Swapping side chains on an antibody against a bacterial dehydratase

The target, a putative pterin-4-alpha-carbinolamine dehydratase from Zhouia amylolytica: MSILSEDLIKIKLQELEYWDYIDGALHTSLDFKSFRDAFAMMTRIAFEAEAQNHHPDWSNVYNNLSIKLFTHDAGGVTEKDIKMATSIENIIKGE

The starting antibody Fv: VH: DVQLQESGPSLVKPSQTLSLTCSVTGDSKFVASRSWIRKFPGNRLEYMGYVSNNRETYYNPSLKSRISITRDTSKNQYYLDLNSVTTEDTATYYCANLRLNYWGQGTLVTVSA VL: DIVLTQSPATLSVTPGNSVSLSCRASQSVSALLHWYQQKSHESPRLLIKYAETRESGIPSRFRGRGRGTRFRLSINSVETEDFGMYFCQQDKTNPYTFGGGTKLEIK

Structure prediction before any mutation:
């Protein structure tokens, strides 16, 4: 799996409102109205991560969900990360 | 549909801090990364900086640490503070998304004695 | 900072004719160059993103091309609503920068 250049990452992120490229990885931070809503969203994302066999590096504190995507085996951001970020974007926009 | 609206004083005296608010309304389910841009008299545009949804900030070095961009997640509001203003800071101030594909209406701020 | 130089500063055109606006970058910005229109008393409006892609809702008479340091915006068959200011903008390198603008006005 080939590491994407920063320029190509920016182009591929053009349709993703909530994702930024920071320190070699894709990042988002989502604030929900409640812990229940954050956990429910994590559950939906978890099913997608299992389906793609690509799992985020994420953390949850109360109503905040922070997600980091990168491909460990490649040592950078790959198409797998873009695909997962796009799936998550569609989930959160579609709710 | 997301809508951005800048608000704040239209007149600020030299040496004071210019403080503006960007309010986000419409179909915005989560806090996103937001930018501030200003347009000087004479049609010169200057990118001022952003705050990301991950609370990372970037500030244009031209503003020499006079600038602070913050946010209030519960209100879905973003704030611009520009310290120690001079008449050269007279401009129309805009908030926008990080990729600058949609902008607020803009607010004219005049700095004069 | 990456300097974007737009030419000409002012372009006078009769509606129905076609025009081309130039933006030159002081160093390569790859394809990370965007075009905006700003009419009097309005906010900037994104026309072309990533050098060549029209933003949704932008008429097909607007076309962008270029890569690296040289970029052009073409307007085929200029309409009366097209008069106003046009700016290029790069987001390859922070700080993001804008060109000085081209004023498109009626001849």
């Amino acid at each position: 799996m080939s590491i994407l250049s920063e320029d190509l990452i920016k182009i591929k992120l053009q349709e993703l409102e909530y994702w930024d490229y920071i320190d070699g990885a894709l990042h988002t931070s989502l604030d929900f109205k409640s812990f229940r809503d954050a956990f429910a969203m994590m559950t939906r994302i978890a099913f997608e991560a299992e389906a793609q066999n690509h799992h985020p590096d994420w953390s949850n504190v109360y109503n905040n969900l922070s997600i980091k995507l990168f491909t460990h085996d490649a040592g950078g951001v790959t198409e797998k990360d873009i695909k997962m970020a796009t799936s998550i974007e569609n989930i959160i926009k579609g709710e | 549909d997301v809508q951005l609206q800048e608000s704040g004083p239209s007149l600020v005296k030299p040496s004071q801090t210019l403080s503006l608010t960007c309010s986000v309304t419409g179909d915005s389910k989560f806090v996103a990364s937001r930018s501030w841009i200003r347009k000087f008299p004479g049609n010169r545009l200057e990118y001022m900086g952003y705050v990301s949804n991950n609370r990372e900030t970037y500030y244009n070095p031209s503003l020499k640490s006079r600038i602070s961009i913050t946010r209030d997640t519960s209100k879905n509001q973003y704030y611009l503070d520009l310290n120690s203003v001079t008449t050269e800071d007279t401009a129309t101030y805009y908030c926008a998304n990080l990729r600058l594909n949609y902008w607020g209406q803009g607010t004219l701020v005049t700095v004069s004695a | 900072d990456i300097v974007l130089t737009q030419s000409p500063a002012t372009l006078s055109v009769t509606p129905g004719n076609s025009v081309s606006l130039s933006c030159r970058a002081s160093q390569s910005v790859s394809a990370l160059l965007h075009w905006y229109q700003q009419k009097s008393h309005e906010s900037p409006r994104l026309l072309i993103k990533y050098a060549e892609t029209r933003e949704s809702g932008i008429p097909s008479r607007f076309r962008g091309r270029g890569r690296g340091t040289r970029f052009r915006l073409s307007i085929n068959s200029v309409e009366t609503e097209d008069f106003g200011m046009y700016f290029c903008q790069q987001d390859k390198t922070n700080p993001y920068t804008f060109g000085g603008g081209t004023k498109l006005e009626i001849k």

The site ran from a helix carrying Asp7, Lys10 and Gln14, through a loop at Leu16 to Trp19, onto strands bearing Asp20, Ile22 and His27 to Asp31. VL sat against the helix, while VH covered the loop and strands and reached Ile92 near the target's end. Antibody residues are marked VH or VL and numbered sequentially along each chain; unmarked residues are the target's. All structures and binding outcomes here were computed, and none was measured.

The first mutant was VH N54T/E56R, in CDR-H2. VH Asn54 had grazed Ile22, His27 and Ser29, and VH Glu56 only Ile22. The change was predicted to help binding. VH Thr54 packed against His27 and Thr28, while VH Arg56 lay on Ile22 and formed a salt bridge with Asp23. A positive charge probably suited this acidic edge, though the swaps were not tried separately. Both were carried forward.

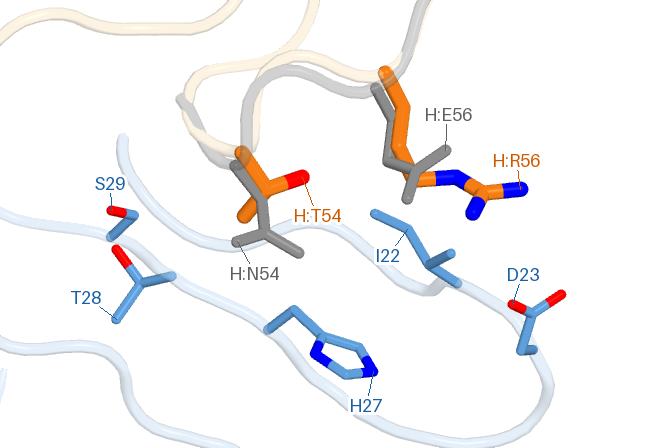
VH N54T/E56R near Ile22, Asp23, His27 and Thr28, with old side chains in gray, new ones in orange and target residues in blue. Only one of the repeated predictions is pictured each time, with dashes for its possible hydrogen bonds; the discussion ignores those that don't recur across predictions.

Next came VH A32M/R99L with VL K92R. VH Ala32 had rested on Glu17 and Tyr18, and VL Lys92 had paired with Asp7. VH Arg99, in CDR-H3, had packed on Leu13 and Gln14 and hydrogen-bonded to the backbone of Leu13, Leu16 and Trp19. The antibody's modelled hold loosened sharply, and no reliable pose emerged. Leucine's side chain cannot donate hydrogen bonds to backbone carbonyls, which made R99L a plausible culprit.

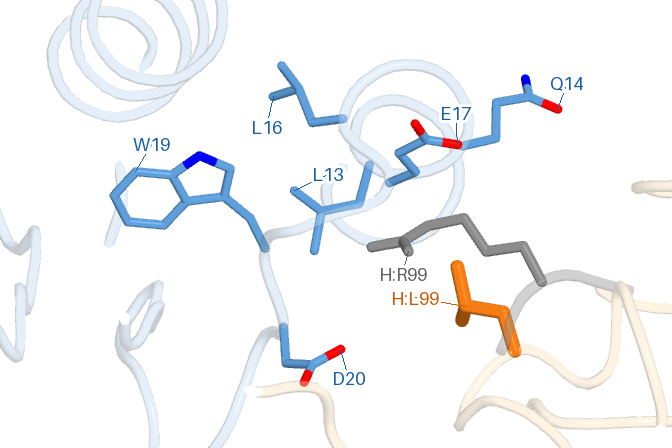
VH R99L beside Leu13, Gln14, Leu16 and Trp19.

VH R34N/N101Q with VL K92R also replaced the lysine facing Asp7. VH Arg34 had made a salt bridge with Glu17, and VH Asn101 had no lasting contact. The bottom line was predicted binding about unaffected. Neither new VH residue engaged the target, but VL Arg92 preserved the Asp7 bridge and the backbone hydrogen bond to Lys10. Either positive side chain apparently served there, and the Glu17 bridge seemed dispensable.

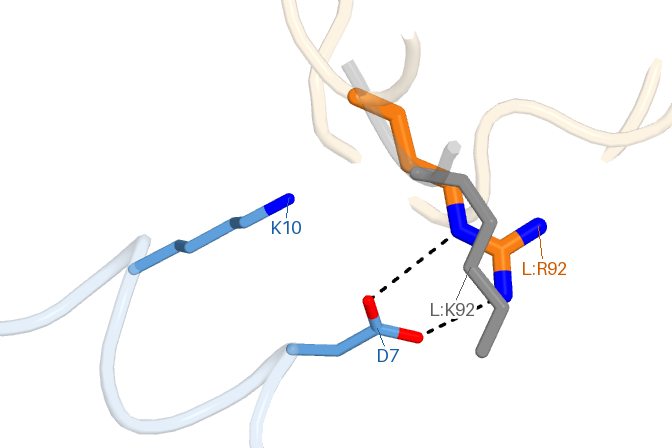
VL K92R beside Asp7 and Lys10.

VH A32R with VL K92S changed the alanine on Glu17 and Tyr18 and the lysine on Asp7 and Lys10. The pair hurt predicted binding. VH Arg32 hydrogen-bonded to the Glu17 backbone and still packed on Tyr18, but VL Ser92 only skimmed Glu6 and Lys10. VH Asn53 also lost its bond to the Tyr18 backbone. The missing Asp7 bridge, extra bulk against the loop, or both could have been responsible.

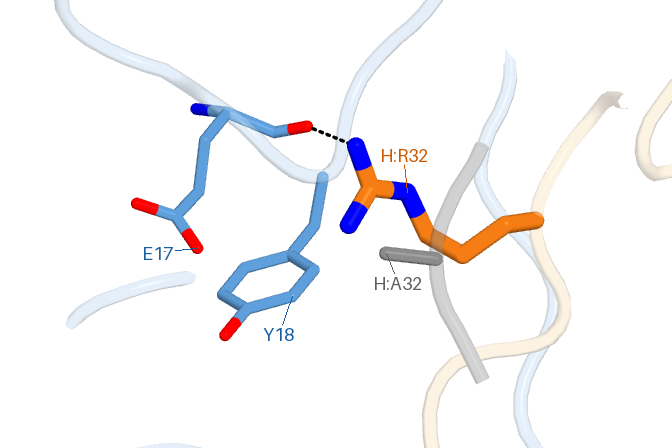
VH A32R beside Glu17 and Tyr18.

VH S28F/N53L/T54L made three positions hydrophobic. VH Ser28 had brushed Tyr18, VH Asn53 had hydrogen-bonded to Thr28 and the Tyr18 backbone, and VH Thr54 had packed on His27 and Thr28. The computed hold was essentially unchanged. The pose shifted, with the leucines spreading over Asp20, Ile22, His27 and Thr28 and VH Phe28 just reaching Asp31. New packing, and new backbone bonds from CDR-H1, may have offset the lost hydrogen bonds.

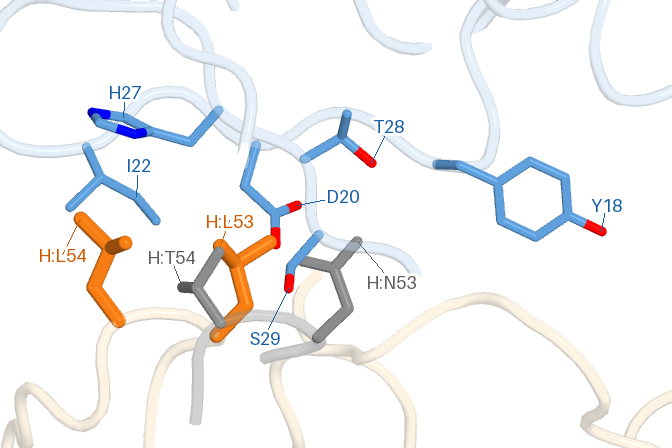
VH N53L/T54L among Asp20, Ile22, His27 and Thr28.

VH N53K/L98I/R99H replaced the asparagine bonded to Tyr18 and Thr28, a leucine at the fringe of Asp20, and the arginine gripping the loop's backbone. The bottom line was far poorer predicted binding, with no trustworthy pose. Histidine is shorter than arginine and probably could not span the same carbonyls, although the lysine might also have interfered.

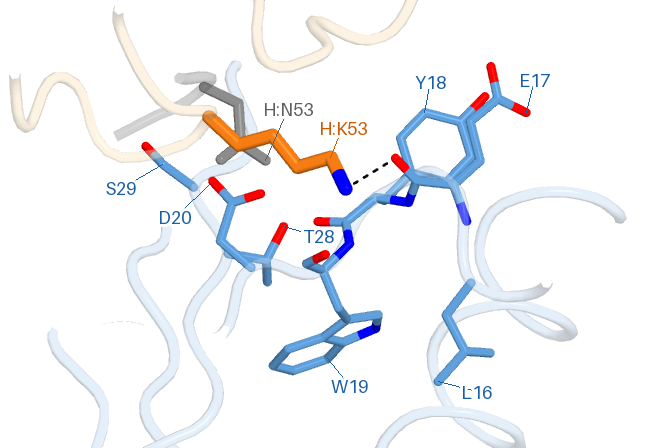
VH N53K near Tyr18, Asp20 and Thr28.

VH S28W/K29E/S52Y altered three light contacts: VH Ser28 with Tyr18, VH Lys29 with Tyr18, Ile92 and Lys93, and VH Ser52 with Asp20. In the model, the change hurt binding badly. VH Trp28 packed on Glu17 and VH Tyr52 hydrogen-bonded to Asp20, while VH Glu29 found no steady partner. VH Arg56 moved from Asp23 to Asp20, and VH Arg99 lost hold of Leu13 packing and the Leu16 backbone. The large rings may have displaced these neighbors, and added negative charge probably suited the acidic surface poorly.

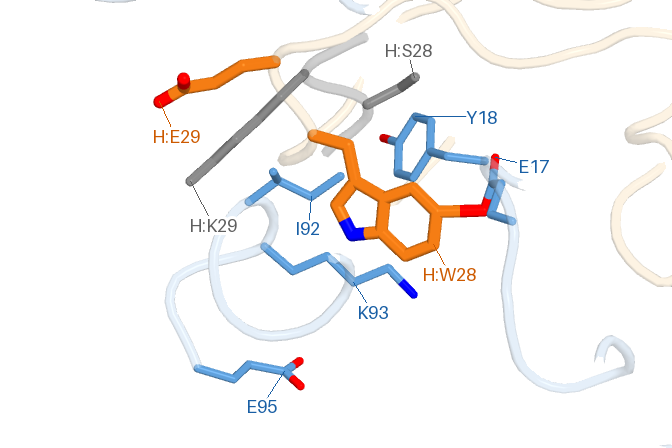
VH S28W/K29E with Glu17, Tyr18, Ile92 and Lys93.

VH S33Q/S52E with VL K92F changed a serine hydrogen-bonded to Asp20, another just within its reach, and the lysine paired with Asp7. The predicted hold loosened drastically, and no pose was dependable. A glutamate near Asp20 would invite repulsion, and phenylalanine cannot form a salt bridge, so there was more than one likely cause.

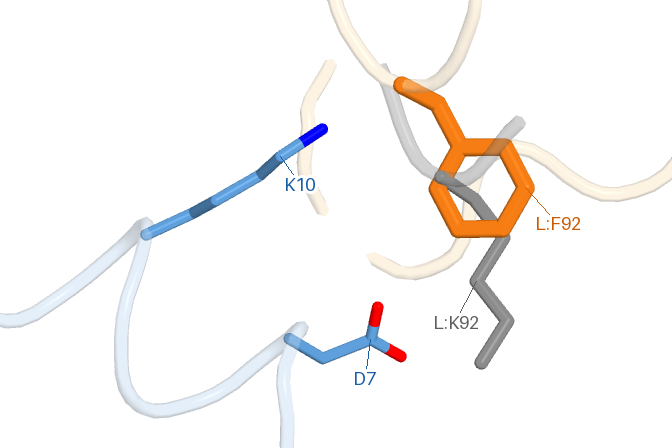
VL K92F beside Asp7 and Lys10.

VH F30I, alone, replaced a CDR-H1 ring nestled among Tyr18, Leu30, Asp31, Phe32 and Ile92. The bottom line was little effect on predicted binding. VH Ile30 packed on Glu17 and Tyr18 in a shifted pose, while VH Lys29 and VH Val31 made backbone-to-backbone hydrogen bonds with Asp31 and Ser29. Pairing with the target's strand seemed to compensate for the ring.

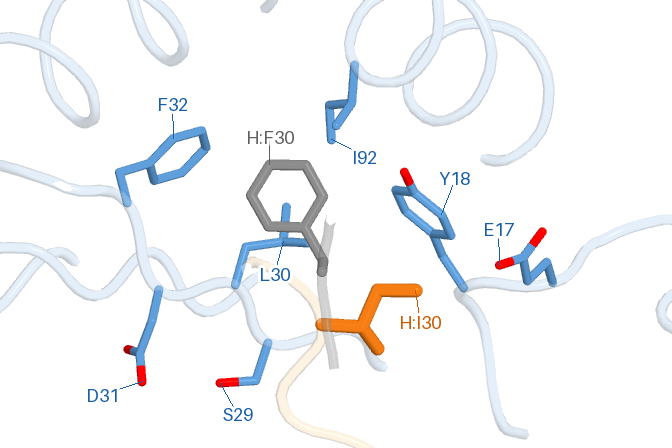
VH F30I with Glu17, Tyr18, Leu30, Phe32 and Ile92.

VH S28I swapped the serine that brushed Tyr18. The change was computed to be roughly neutral for binding. The isoleucine made no lasting contact, and VH Thr73 slipped off Asp31. A hydrophobic side chain evidently had little to pack against here.

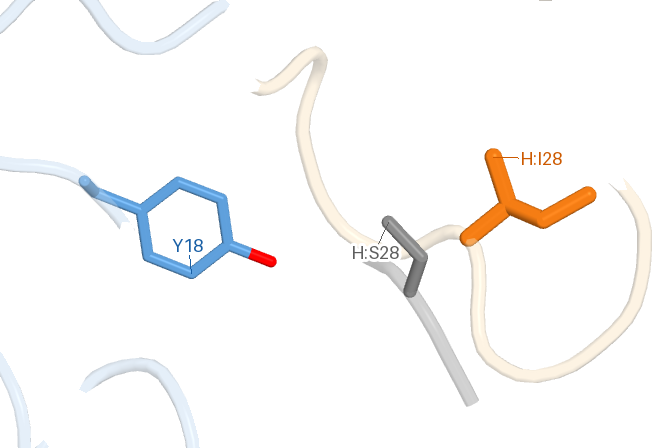
VH S28I near Tyr18.

VH L98A with VL S30K changed residues that had only grazed Asp20 and Asp7, respectively. The modelled hold loosened greatly. VH Ala98 had no steady contact. VL Lys30 formed a salt bridge with Asp7, but VL Lys92 lost its own, and the bridge from VH Arg56 to Asp23 broke too. The lysines may have competed for one partner, or the alanine may have left CDR-H3 less well supported.

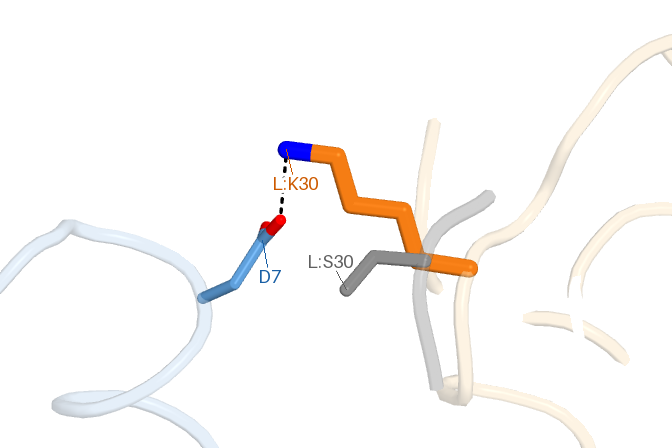
VL S30K beside Asp7.

VH L98I was then tried by itself, at the same marginal contact with Asp20. The bottom line was predicted binding much as before. The isoleucine touched Asp20 just as lightly. This suggested that N53K or R99H had caused the earlier collapse of VH N53K/L98I/R99H.

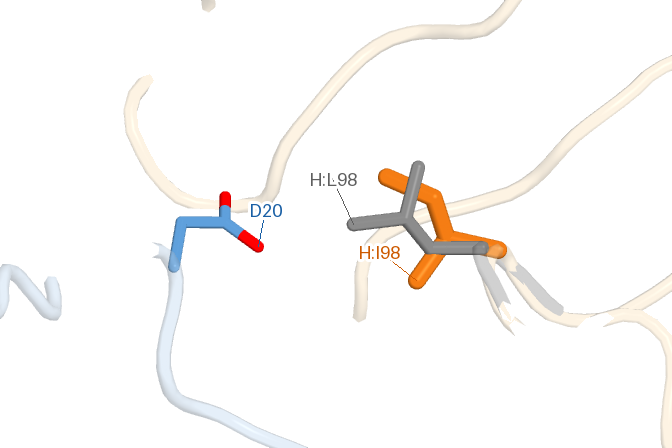
VH L98I beside Asp20.

VH S28D returned to the serine at the edge of Tyr18. The change was predicted to hurt binding. The aspartate sat close to Glu17, and VH Ala32 lost its packing on that residue. Since isoleucine had been tolerated here, repulsion between like charges was the likely reason.

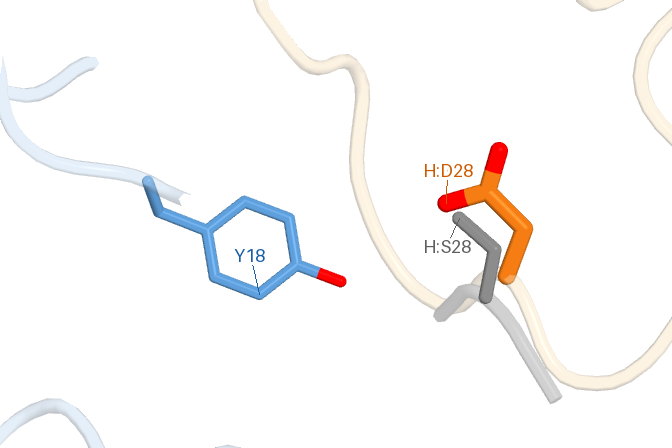
VH S28D near Tyr18.

VL D91F replaced a CDR-L3 aspartate that had hydrogen-bonded to Lys10 through its own backbone. The predicted hold tightened. The ring packed on Lys10 and Gln14, and VL His34 took over contact with Gln14 from VL Lys49. Lysine and glutamine have hydrocarbon stems, and covering them probably paid better than keeping a carboxylate nearby. The gain came even though VH Arg56 let go of Asp23, and this swap joined the best design so far.

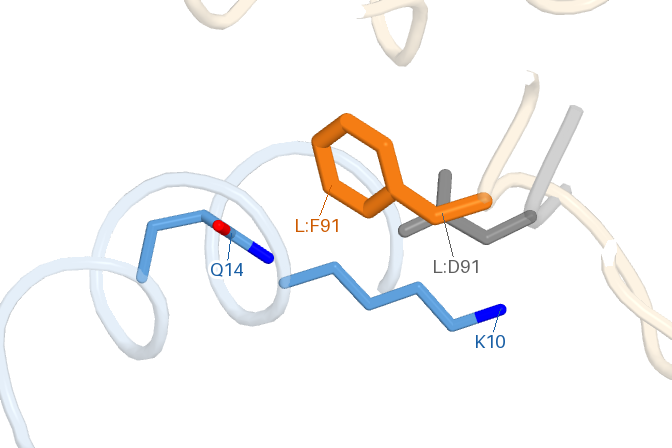
VL D91F beside Lys10 and Gln14.

On that background came VH S52L/L98H with VL T93S. VH Ser52 had by now been hydrogen-bonding to Asp20, VH Leu98 had grazed it, and VL Thr93 had no steady contact. The bottom line was improved predicted binding. VH Leu52 packed on Asp20 and Ile22, while VH His98 and VL Ser93 stayed peripheral. VH Ser33 bonded to Asp20, VH Arg56 regained Asp23, and the framework's VH Arg71 paired with Asp31. The leucine's packing was an appealing explanation, but it was not isolated. All three swaps were kept.

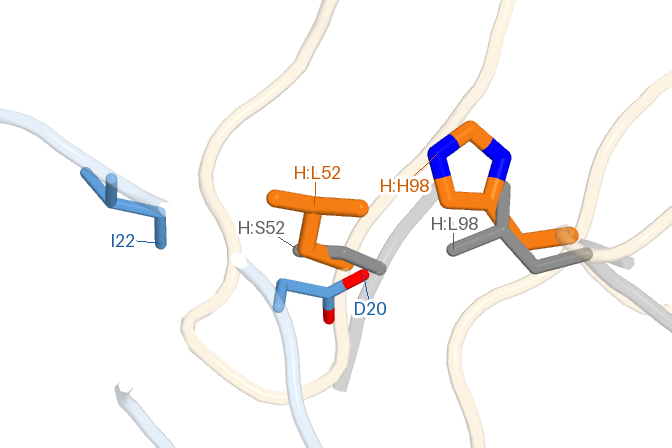
VH S52L/L98H beside Asp20 and Ile22.

VH F30T/R56V/H98R replaced the ring lying between Tyr18 and Ile92, the arginine on Ile22 and Asp23, and the histidine skirting Asp20. The change hurt computed binding severely. VH Arg98 formed a salt bridge with Asp20, packed on Leu13 and bonded to the Trp19 backbone, but VH Thr30 and VH Val56 scarcely met the target. VH Ser33 lost Asp20 and VH Arg71 lost Asp31. The arginine's gains apparently could not cover so many losses.

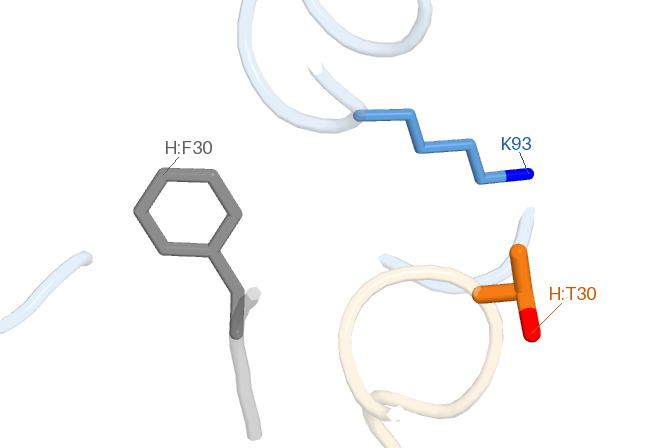
VH F30T near Lys93, with the old binder laid onto the new pose.

VH L52G/N101G removed the side chain packed on Asp20 and Ile22 and another that brushed Gln14. The antibody's predicted hold loosened. VH Gly52 hardly reached Asp20, VH Gly101 had no steady contact, and the VH Ser33 bond to Asp20 and VH Arg56 bridge to Asp23 disappeared. Lost packing probably contributed, and the glycines may also have made their loops floppier.

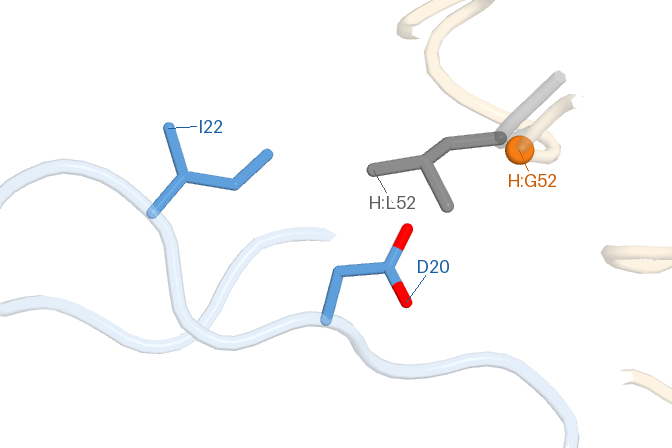
VH L52G beside Asp20 and Ile22.

The best design overall carried VH S52L/N54T/E56R/L98H and VL D91F/T93S. It had a confidently modelled interface and was predicted to bind far better than the start.

Its sequence: VH: DVQLQESGPSLVKPSQTLSLTCSVTGDSKFVASRSWIRKFPGNRLEYMGYVLNTRRTYYNPSLKSRISITRDTSKNQYYLDLNSVTTEDTATYYCANHRLNYWGQGTLVTVSA VL: DIVLTQSPATLSVTPGNSVSLSCRASQSVSALLHWYQQKSHESPRLLIKYAETRESGIPSRFRGRGRGTRFRLSINSVETEDFGMYFCQQFKSNPYTFGGGTKLEIK

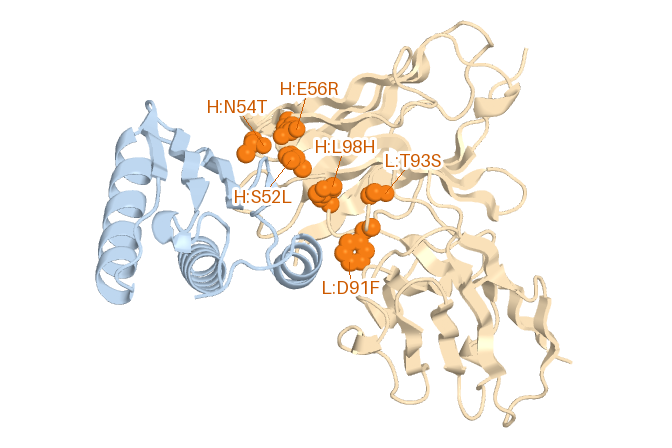
The final complex, with the target in pale blue, the binder in pale orange and side chains that differ from the start as orange spheres.

At the center of this site, the predictions favored arginine at VH 99, bonded to the backbone of Leu13, Leu16 and Trp19 and finally paired with Asp20. Both mutants lacking it lost their pose, though each carried other swaps. On the helix, they favored lysine or arginine at VL 92 for Asp7, and phenylalanine at VL 91 against Lys10, the only gain traced to a single swap. VL Leu32, VL His34 and VL Tyr50 covered the neighboring helix surface.

Along the strands, the favored combination was leucine at VH 52 over Asp20 and Ile22, threonine at VH 54, arginine at VH 56 toward Asp23, and serine at VH 33 bonded to Asp20. VH 30 took phenylalanine or isoleucine against Tyr18, with a small alanine nearby at VH 32.

The predictions argued against negative charge near Glu17, and probably near Asp20. With less certainty, they also disfavored stripping side chains from VH 52 and VH 56, or adding a salt bridge at the expense of an existing one.